# Tuning a minibinder against a phage SWIM-type protein

Our target is a SWIM-type domain-containing protein from unclassified Caudoviricetes.

The target sequence: MADKTPKIQATLFELTKGKDVLGHATGDKRKVSIVDMTPVINNKTLSVKALAQSTKLYSLTMTIFDVQYSDMQSAEFPLTVSLGDGEYKFAKQIDMRKARAQVRCTCDDFYYTWGYWNKENKTLSGPPMKPYVRKTTNYPERNKEHAPGMCKHLMTLTGRLVQMKILK

The starting minibinder: GEPISLERVARSDRYARRQARRIARVFGLSEREAYNTLLAVREAARLPARDIVPFELGGGPWPLTARQVLGMARRIFERVARA

A model of the two together, with the target as the first chain:
């Protein structure tokens, strides 16, 4: 079967913009917490659906490609991680500098700053998003670099996955 | 606060609506969104574990298997009880 992986133009590390995701995941930092995570794993991807709380509850999706896992412990899959209601066996931690991802958050920052530019770089999970059209020019343009990226909720999720030893 | 009973959510609409108000306050949701989440939980309790339960949560679509919905519900209920 032909490779169905999208032509994703950025790694997960590039979406972090090189920022320290572990520092971002320090509990109540700026009032963001990960309330719940629900994984969907197949033999080549890890898709995490998460709920993040700040001023209100937002839903997140992060799909990470090029994941190697097994249902059974073996020498080839020595890393055991608890995720959602199950345990999963991985060959190794997922290296953010190599793994490509697609992301989405329902928050306003994602909508105004990142959504369209993730769409343009094939790093957007779910349906395409239109560019935000500014109603005024009284404030600096968000994301003048037109770069893909992540809101604070997605940055917190990334840091949480590093804490759990799923990512490195 | 008082723990939310999954059994009572399943059998009593009055109880479910009361718990939806608690959930809405804790998470900053509309009561409608919180109530629709409890309807999804009620449906999940009746379905085979692998069946998909489509619903919206946190401002977007959130389709999960029935097992996943029930797991999520227990974690949310615990957080509401501790609020």
């Amino acid at each position: 079967m032909a490779d169905k992986t999208p032509k994703i133009q950025a790694t997960l590390f590039e979406l972090t913009k090189g920022k320290d995701v572990l520092g971002h995941a320090t509990g109540d930092k700026r009032k963001v917490s990960i309330v719940d995570m629900t994984p969907v794993i197949n033999n080549k991807t890890l898709s995490v659906k998460a709920l993040a709380q700040s001023t209100k509850l937002y839903s997140l999706t992060m799909t990470i490609f090029d994941v190697q896992y097994s249902d059974m412990q073996s020498a080839e899959f020595p890393l055991t991680v608890s995720l959602g209601d199950g345990e999963y066996k991985f060959a190794k931690q997922i290296d953010m500098r190599k793994a490509r991802a697609q992301v989405r958050c329902t928050c306003d920052d994602f909508y105004y700053t990142w959504g369209y530019w993730n769409k343009e770089n094939k790093t957007l999970s779910g349906p395409p998003m239109k560019p935000y059209v500014r109603k005024t020019t009284n404030y600096p343009e968000r994301n003048k670099e037109h770069a893909p990226g992540m809101c604070k909720h997605l940055m917190t999720l990334t840091g949480r996955l590093v804490q759990m030893k799923i990512l490195k | 606060g008082e723990p939310i009973s999954l059994e009572r959510v399943a059998r009593s609409d009055r109880y479910a609506r009361r718990q939806a108000r608690r959930i809405a306050r804790v998470f900053g949701l509309s009561e409608r969104e919180a109530y629709n989440t409890l309807l999804a939980v009620r449906e999940a309790a009746r379905l085979p574990a692998r069946d998909i339960v489509p619903f919206e949560l946190g401002g977007g679509p959130w389709p999960l298997t029935a097992r996943q919905v029930l797991g999520m519900a227990r974690r949310i209920f615990e957080r509401v009880a501790r609020a």

Every structure and outcome here comes from computer prediction, with nothing measured in a lab.

## 1. Ala40 to Ser, Glu43 to Arg, Leu57 to Ile

Together, these three mutations are predicted to favor complex formation, so this candidate becomes the parent, the design we build on. Binder positions 40 and 43, in helix 3, make no lasting target contact. Ile57, in strand 1, does what leucine did: it rests against target Leu51 and Leu57 and hydrogen-bonds through its backbone to target Ser59. Elsewhere, binder Glu33 gains a salt bridge to target Lys56, and binder Ile76 meets target Leu51. Isoleucine suits strands, which may help, but we cannot divide the credit.

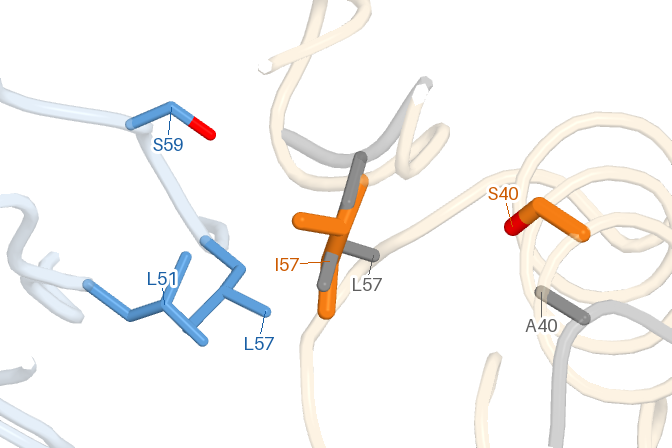
Leu57 to Ile and Ala40 to Ser with target Leu51, Leu57 and Ser59, showing old side chains in gray, new ones in orange and target residues in blue. These views use one predicted model apiece and draw its polar contacts as dashes; the text follows the consensus of the predictions, so the two can differ.

## 2. Ser12 to Asp, Phe55 to Leu, Gly58 to Ala

Relative to the parent, this candidate is predicted to bind better, and we carry all three mutations forward. Binder positions 12 and 55 stay off the interface. In the loop after strand 1, Ala58 now nestles against target Leu57 and Tyr58. It keeps backbone hydrogen bonds to target Ser59 and Thr106, though the one to Ser59's own backbone goes, along with some nonpolar contacts elsewhere. A methyl group filling a small space is a plausible explanation, though this mutation is never tried alone.

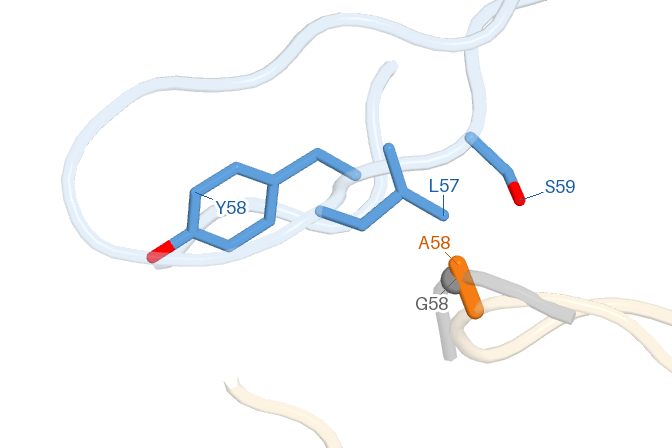
Gly58 to Ala, with target Leu57, Tyr58 and Ser59.

## 3. Phe27 to Gly, Gly59 to Ala, Arg75 to Met

Predicted binding trails the parent's by a wide margin, and we discard the candidate. The model cannot place it reliably, so we reason from the parent. There, binder Phe27 in helix 2 covers target Val35 and Leu57, while Arg75 in helix 4 forms salt bridges with target Asp36 and Asp85. Glycine removes the ring and methionine removes the charge, and either could be costly. Binder Gly59 only grazes the target.

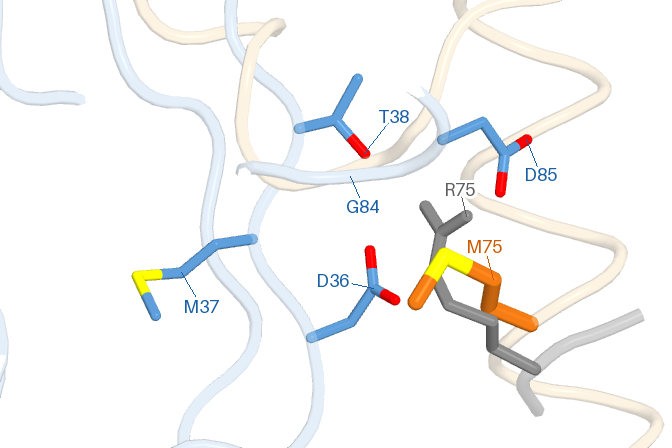
Arg75 to Met, laid onto the parent's pose, with target Asp36, Thr38 and Asp85.

## 4. Gly28 to Tyr, Ile57 to Tyr, Trp62 to Leu

With these mutations, expected affinity falls steeply, and the parent stays. No trustworthy complex emerges. In the parent, binder Trp62 in strand 2 spreads across target Lys49, Ala50, Leu51 and Ser59, a surface leucine would struggle to cover. The tyrosines could also crowd binder position 57, against target Leu51, and loop position 28, near target Lys56.

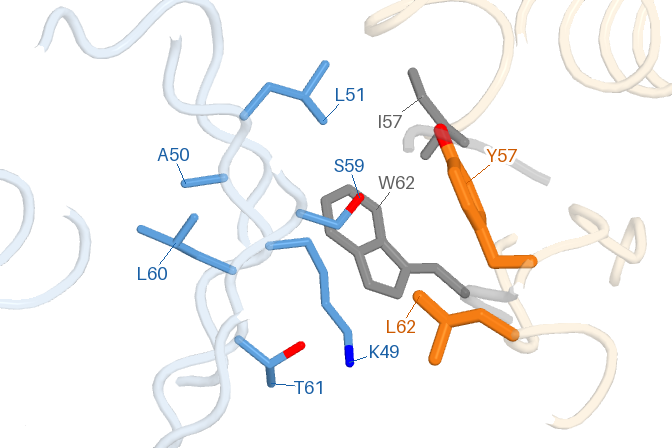
Trp62 to Leu and Ile57 to Tyr, laid onto the parent's pose, with target Lys49, Ala50, Leu51 and Ser59.

## 5. Pro61 to Arg

This candidate is predicted to bind more tightly than the parent, and takes its place. Here a single mutation earns the credit, yet neither proline nor arginine holds a target contact. What changes is next door, where binder Trp62 gains a hydrogen bond to target Thr61. Proline restricts the backbone, so replacing it may let strand 2 settle into a better position.

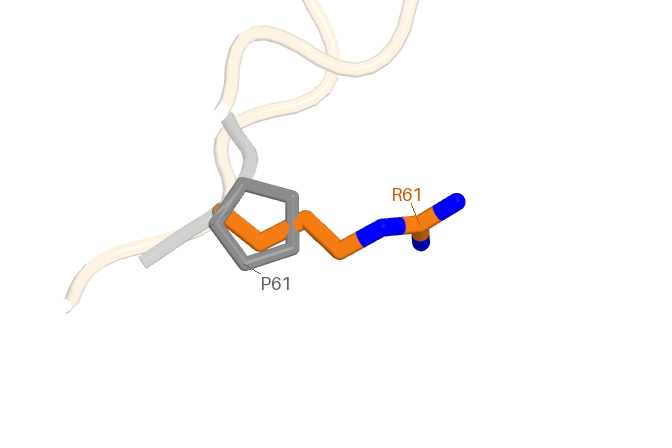
Pro61 to Arg, with no target residue close enough to draw.

## 6. Phe27 to Ile, Leu29 to Phe, Ala58 to Asn

We drop this candidate, since its modelled binding is far worse. Binder positions 27 and 29 keep their contacts, including those with target Leu57. Asn58 hydrogen-bonds to that leucine's backbone, but gives up alanine's snug fit against target Leu57 and Tyr58 and its bond to Ser59. Binder Arg75 also loses its hydrogen bond to target Thr38. A larger, polar residue may fit poorly at 58, though the other mutations could contribute.

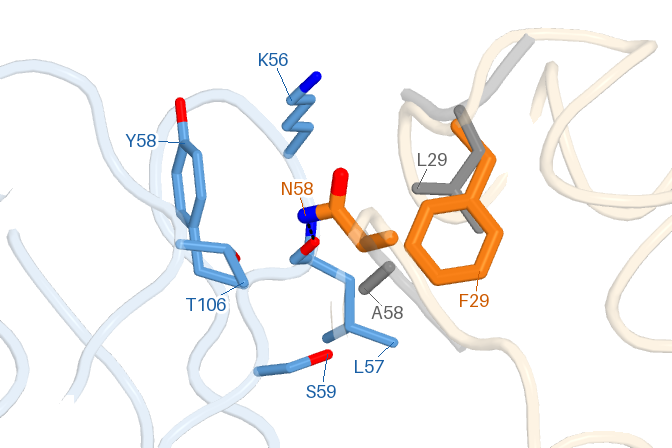
Ala58 to Asn and Leu29 to Phe, with target Lys56, Leu57, Tyr58, Ser59 and Thr106.

## 7. Arg43 to Glu, Ile57 to Leu, Gly60 to Ala

These mutations are expected to leave complex formation about the same, so we keep the parent. Binder position 43 remains off the interface, position 57 still meets target Leu51 and Ser59, and Ala60 skims target Ser59 and Thr106 as glycine did. Notice that we have undone two mutations from the first candidate. Neither Arg43 nor Ile57 seems essential in this setting.

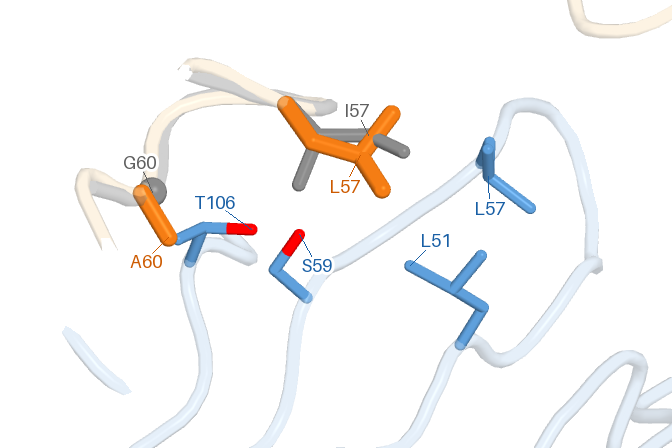
Ile57 to Leu and Gly60 to Ala, with target Leu51, Leu57, Ser59 and Thr106.

## 8. Leu29 to Phe, Met72 to Gln, Arg79 to Gln

Compared with the parent, this candidate is predicted to bind far worse, and we set it aside. Binder Phe29 still touches target Leu57. In helix 4, Met72 and Arg79 lay against target Asp36 and Val35, respectively; now Gln72 hydrogen-bonds to Asp36 and Thr38, and Gln79 to Val35's backbone. Meanwhile, binder Gln68 loses target Thr38 and Pro39, and Trp62 loses its bond to target Thr61. New hydrogen bonds must compete with water, and may not repay the close fit they replace.

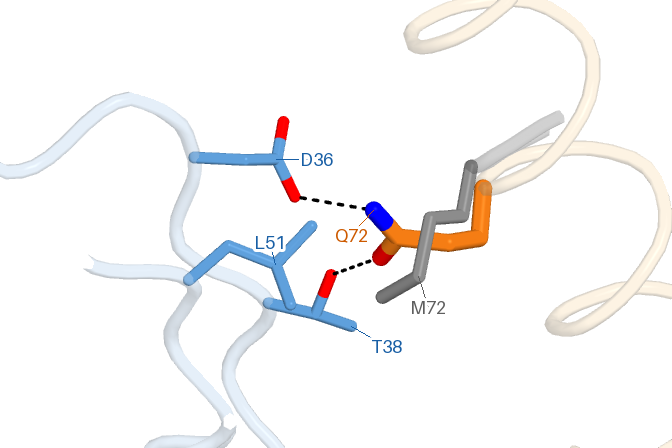
Met72 to Gln, with target Asp36, Thr38 and Leu51.

## 9. Leu29 to Asn, Gly59 to Tyr, Gly60 to His

Computed binding lags far behind the parent's, so nothing carries forward. Binder Asn29 touches target Lys56 and Leu57 and bonds to the latter's backbone, while binder Phe27 loses its own backbone bond to that leucine. His60 leans on target Thr106, and Tyr59 finds no lasting partner. Replacing both glycines with rings may strain this turn of the binder, but the contacts alone don't explain so large a loss.

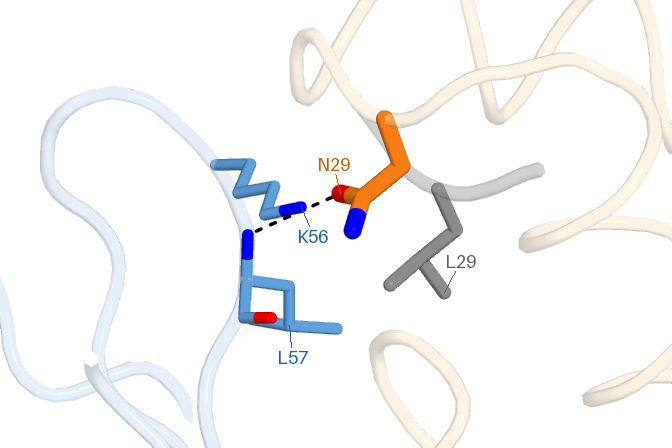
Leu29 to Asn, with target Lys56 and Leu57.

## 10. Glu33 to Leu, Ala58 to Trp, Gly71 to Asn

Predicted affinity drops sharply with this set, and the parent stands. The candidate's position on the target is uncertain. Leucine cannot make binder Glu33's salt bridge to target Lys56, and tryptophan may be too big for alanine's place beside target Leu57 and Tyr58. Asn71 also adds bulk to helix 4, where glycine just brushed target Asp85.

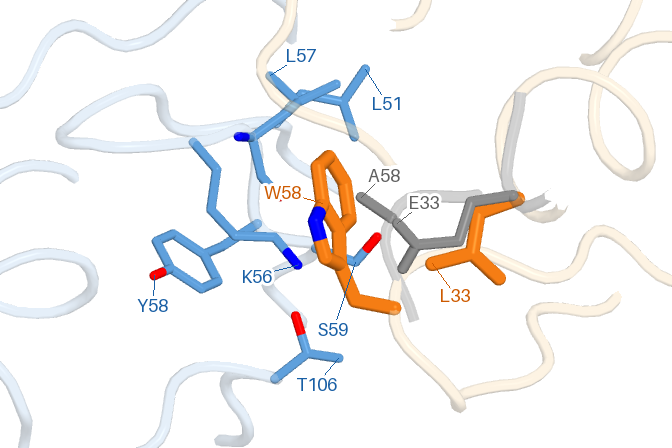
Ala58 to Trp and Glu33 to Leu, laid onto the parent's pose, with target Lys56, Leu57, Tyr58 and Ser59.

## 11. Leu29 to Lys, Ile57 to Ala, Trp62 to Phe

This candidate is expected to bind much less tightly than the parent, and we leave it behind. We have no dependable complex to inspect. Lysine puts a charge where binder Leu29 touched target Leu57, and alanine offers target Leu51 less surface than isoleucine. Phenylalanine keeps a ring at binder position 62, but lacks tryptophan's breadth and its hydrogen-bonding nitrogen. These effects may add up.

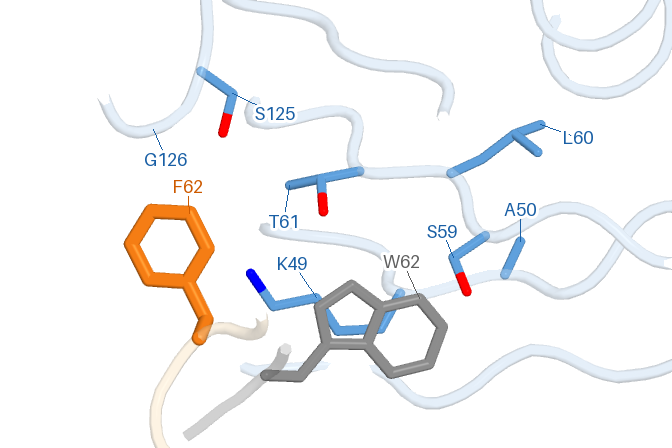
Trp62 to Phe, laid onto the parent's pose, with target Lys49, Ala50, Ser59, Leu60 and Thr61.

## 12. Glu33 to Ala, Ala58 to Asn, Ile76 to Thr

We pass on this candidate, whose predicted binding is far weaker. Binder Ala33 loses the salt bridge to target Lys56. Asn58 again trades alanine's contacts for a bond to the backbone of target Leu57. In helix 4, the smaller, more polar Thr76 scarcely reaches target Leu51. Both Asn58 candidates fare badly, which makes it a suspect, though it never appears alone.

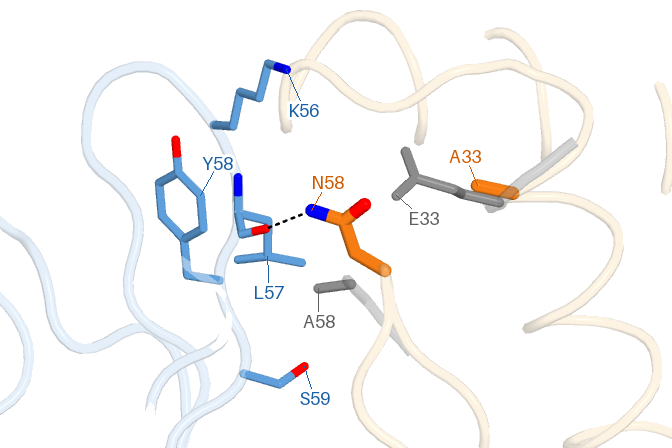
Ala58 to Asn and Glu33 to Ala, with target Lys56, Leu57, Tyr58 and Ser59.

## 13. Gly60 to Ser

This mutation is predicted to make little difference to complex formation, and we stay with the parent. Binder Ser60 gains a hydrogen bond to target Ser59, while binder Ile57 loses its bond to the same residue. Binder Glu33's salt bridge also disappears, as a few nonpolar contacts form elsewhere. The gains and losses may simply cancel.

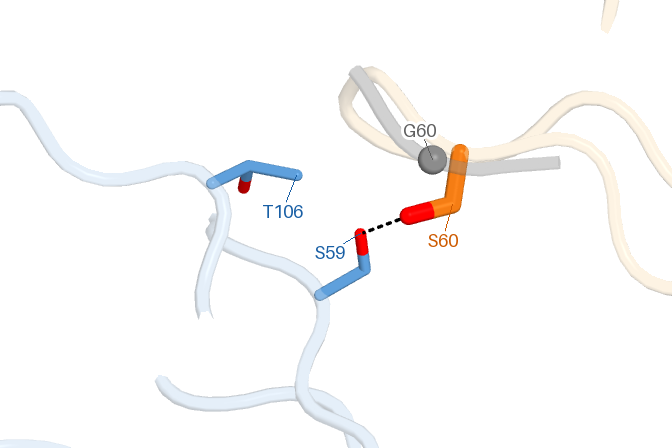
Gly60 to Ser, with target Ser59 and Thr106.

## 14. Gly59 to Ser

Relative to the parent, this candidate is expected to bind about the same, so it is not adopted. The new serine in the binder's loop sits against target Thr106, which glycine only grazed, and other contacts hold. There seems to be room for a small side chain, but little reward.

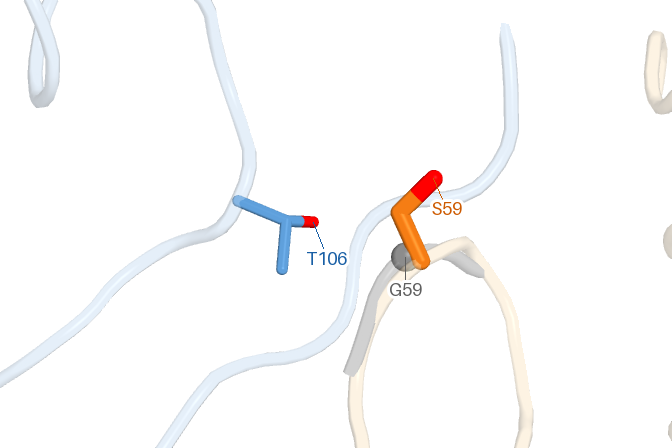
Gly59 to Ser, with target Thr106.

## 15. Leu29 to Gln

Modelled binding resembles that of the parent, which we retain. Binder Gln29 still lies against target Leu57, so this loop position apparently needn't be strictly hydrophobic. Binder Phe27 and Ala58 gain contacts, while Met72 leaves target Asp36. Once more, binder Glu33 loses target Lys56 at no net cost, suggesting that this salt bridge is dispensable.

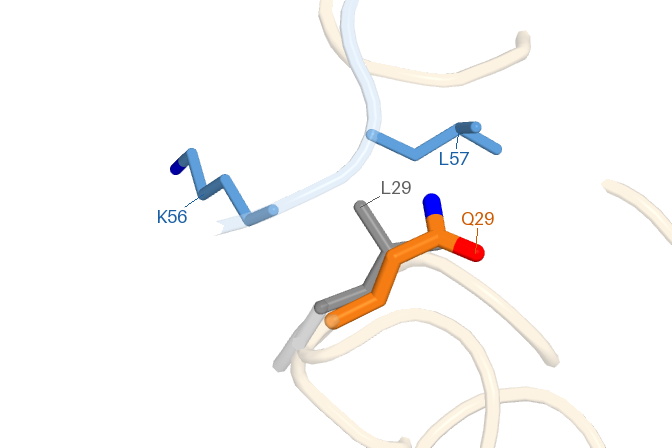
Leu29 to Gln, with target Lys56 and Leu57.

## 16. Ala58 to His, Trp62 to Phe, Met72 to His

With these mutations, predicted affinity falls a long way, and the parent remains. The model finds no convincing arrangement. Histidine may crowd binder position 58 against target Leu57 and Tyr58, Phe62 offers less surface to the target's strands, and His72 replaces a flexible side chain beside target Asp36 with a rigid ring. We cannot tell which matters most.

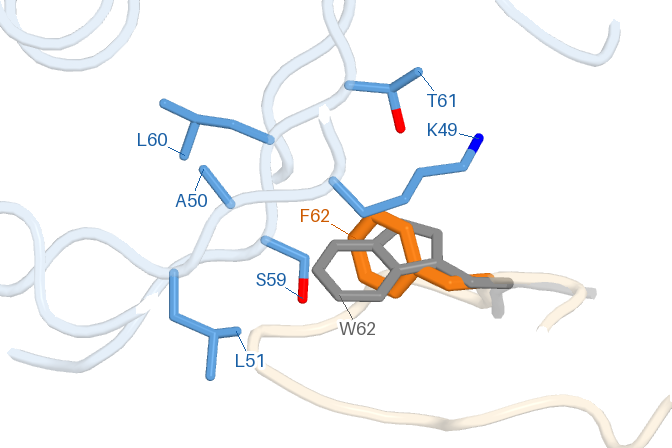
Trp62 to Phe, laid onto the parent's pose, with target Lys49, Ala50, Leu51, Ser59 and Thr61.

## What this target wants

Our best design is candidate 5, which has a confidently modelled interface and is predicted to bind far better than the start. It carries Ser12 to Asp, Ala40 to Ser, Glu43 to Arg, Phe55 to Leu, Leu57 to Ile, Gly58 to Ala and Pro61 to Arg.

Its sequence: GEPISLERVARDDRYARRQARRIARVFGLSEREAYNTLLSVRRAARLPARDIVPLEIAGGRWPLTARQVLGMARRIFERVARA

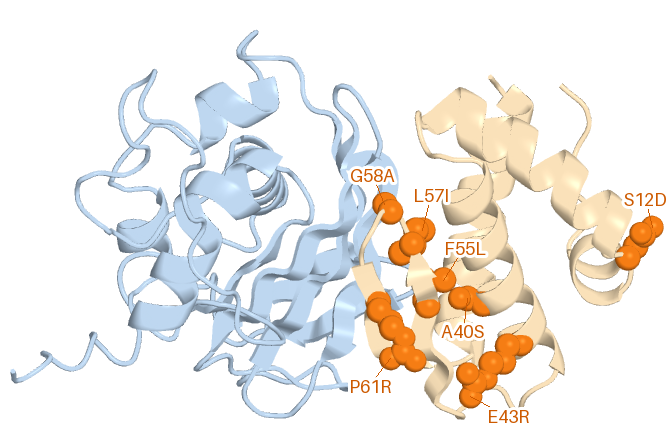
The final complex, with the target in pale blue, the binder in pale orange and side chains that differ from the start as orange spheres.

The predictions favor nonpolar cover for the target's strands. Binder Phe27 meets target Leu57, while isoleucine or leucine at 57, along with Ile76, meets target Leu51. Binder Trp62 spans target Lys49 to Leu51 and bonds to Thr61, and arginine is preferred to proline just before it.

They favor small residues around the binder's turn, with its backbone bonded to target Ser59 and Thr106: alanine at 58, glycine or serine at 59, and glycine, alanine or serine at 60. Binder position 29 accepts leucine or glutamine.

In helix 4, they favor keeping Arg75's positive charge between target Asp36 and Asp85, supported by Gln68, Met72 and Arg79 along target Val35 to Pro39.

What should we avoid? The predictions disfavor candidates that put large side chains at binder positions 58 to 60, shrink Phe27 or Trp62, or swap helix 4's close contacts for hydrogen bonds. Those warnings all come from mutations made in groups, so each individual position's share remains an inference.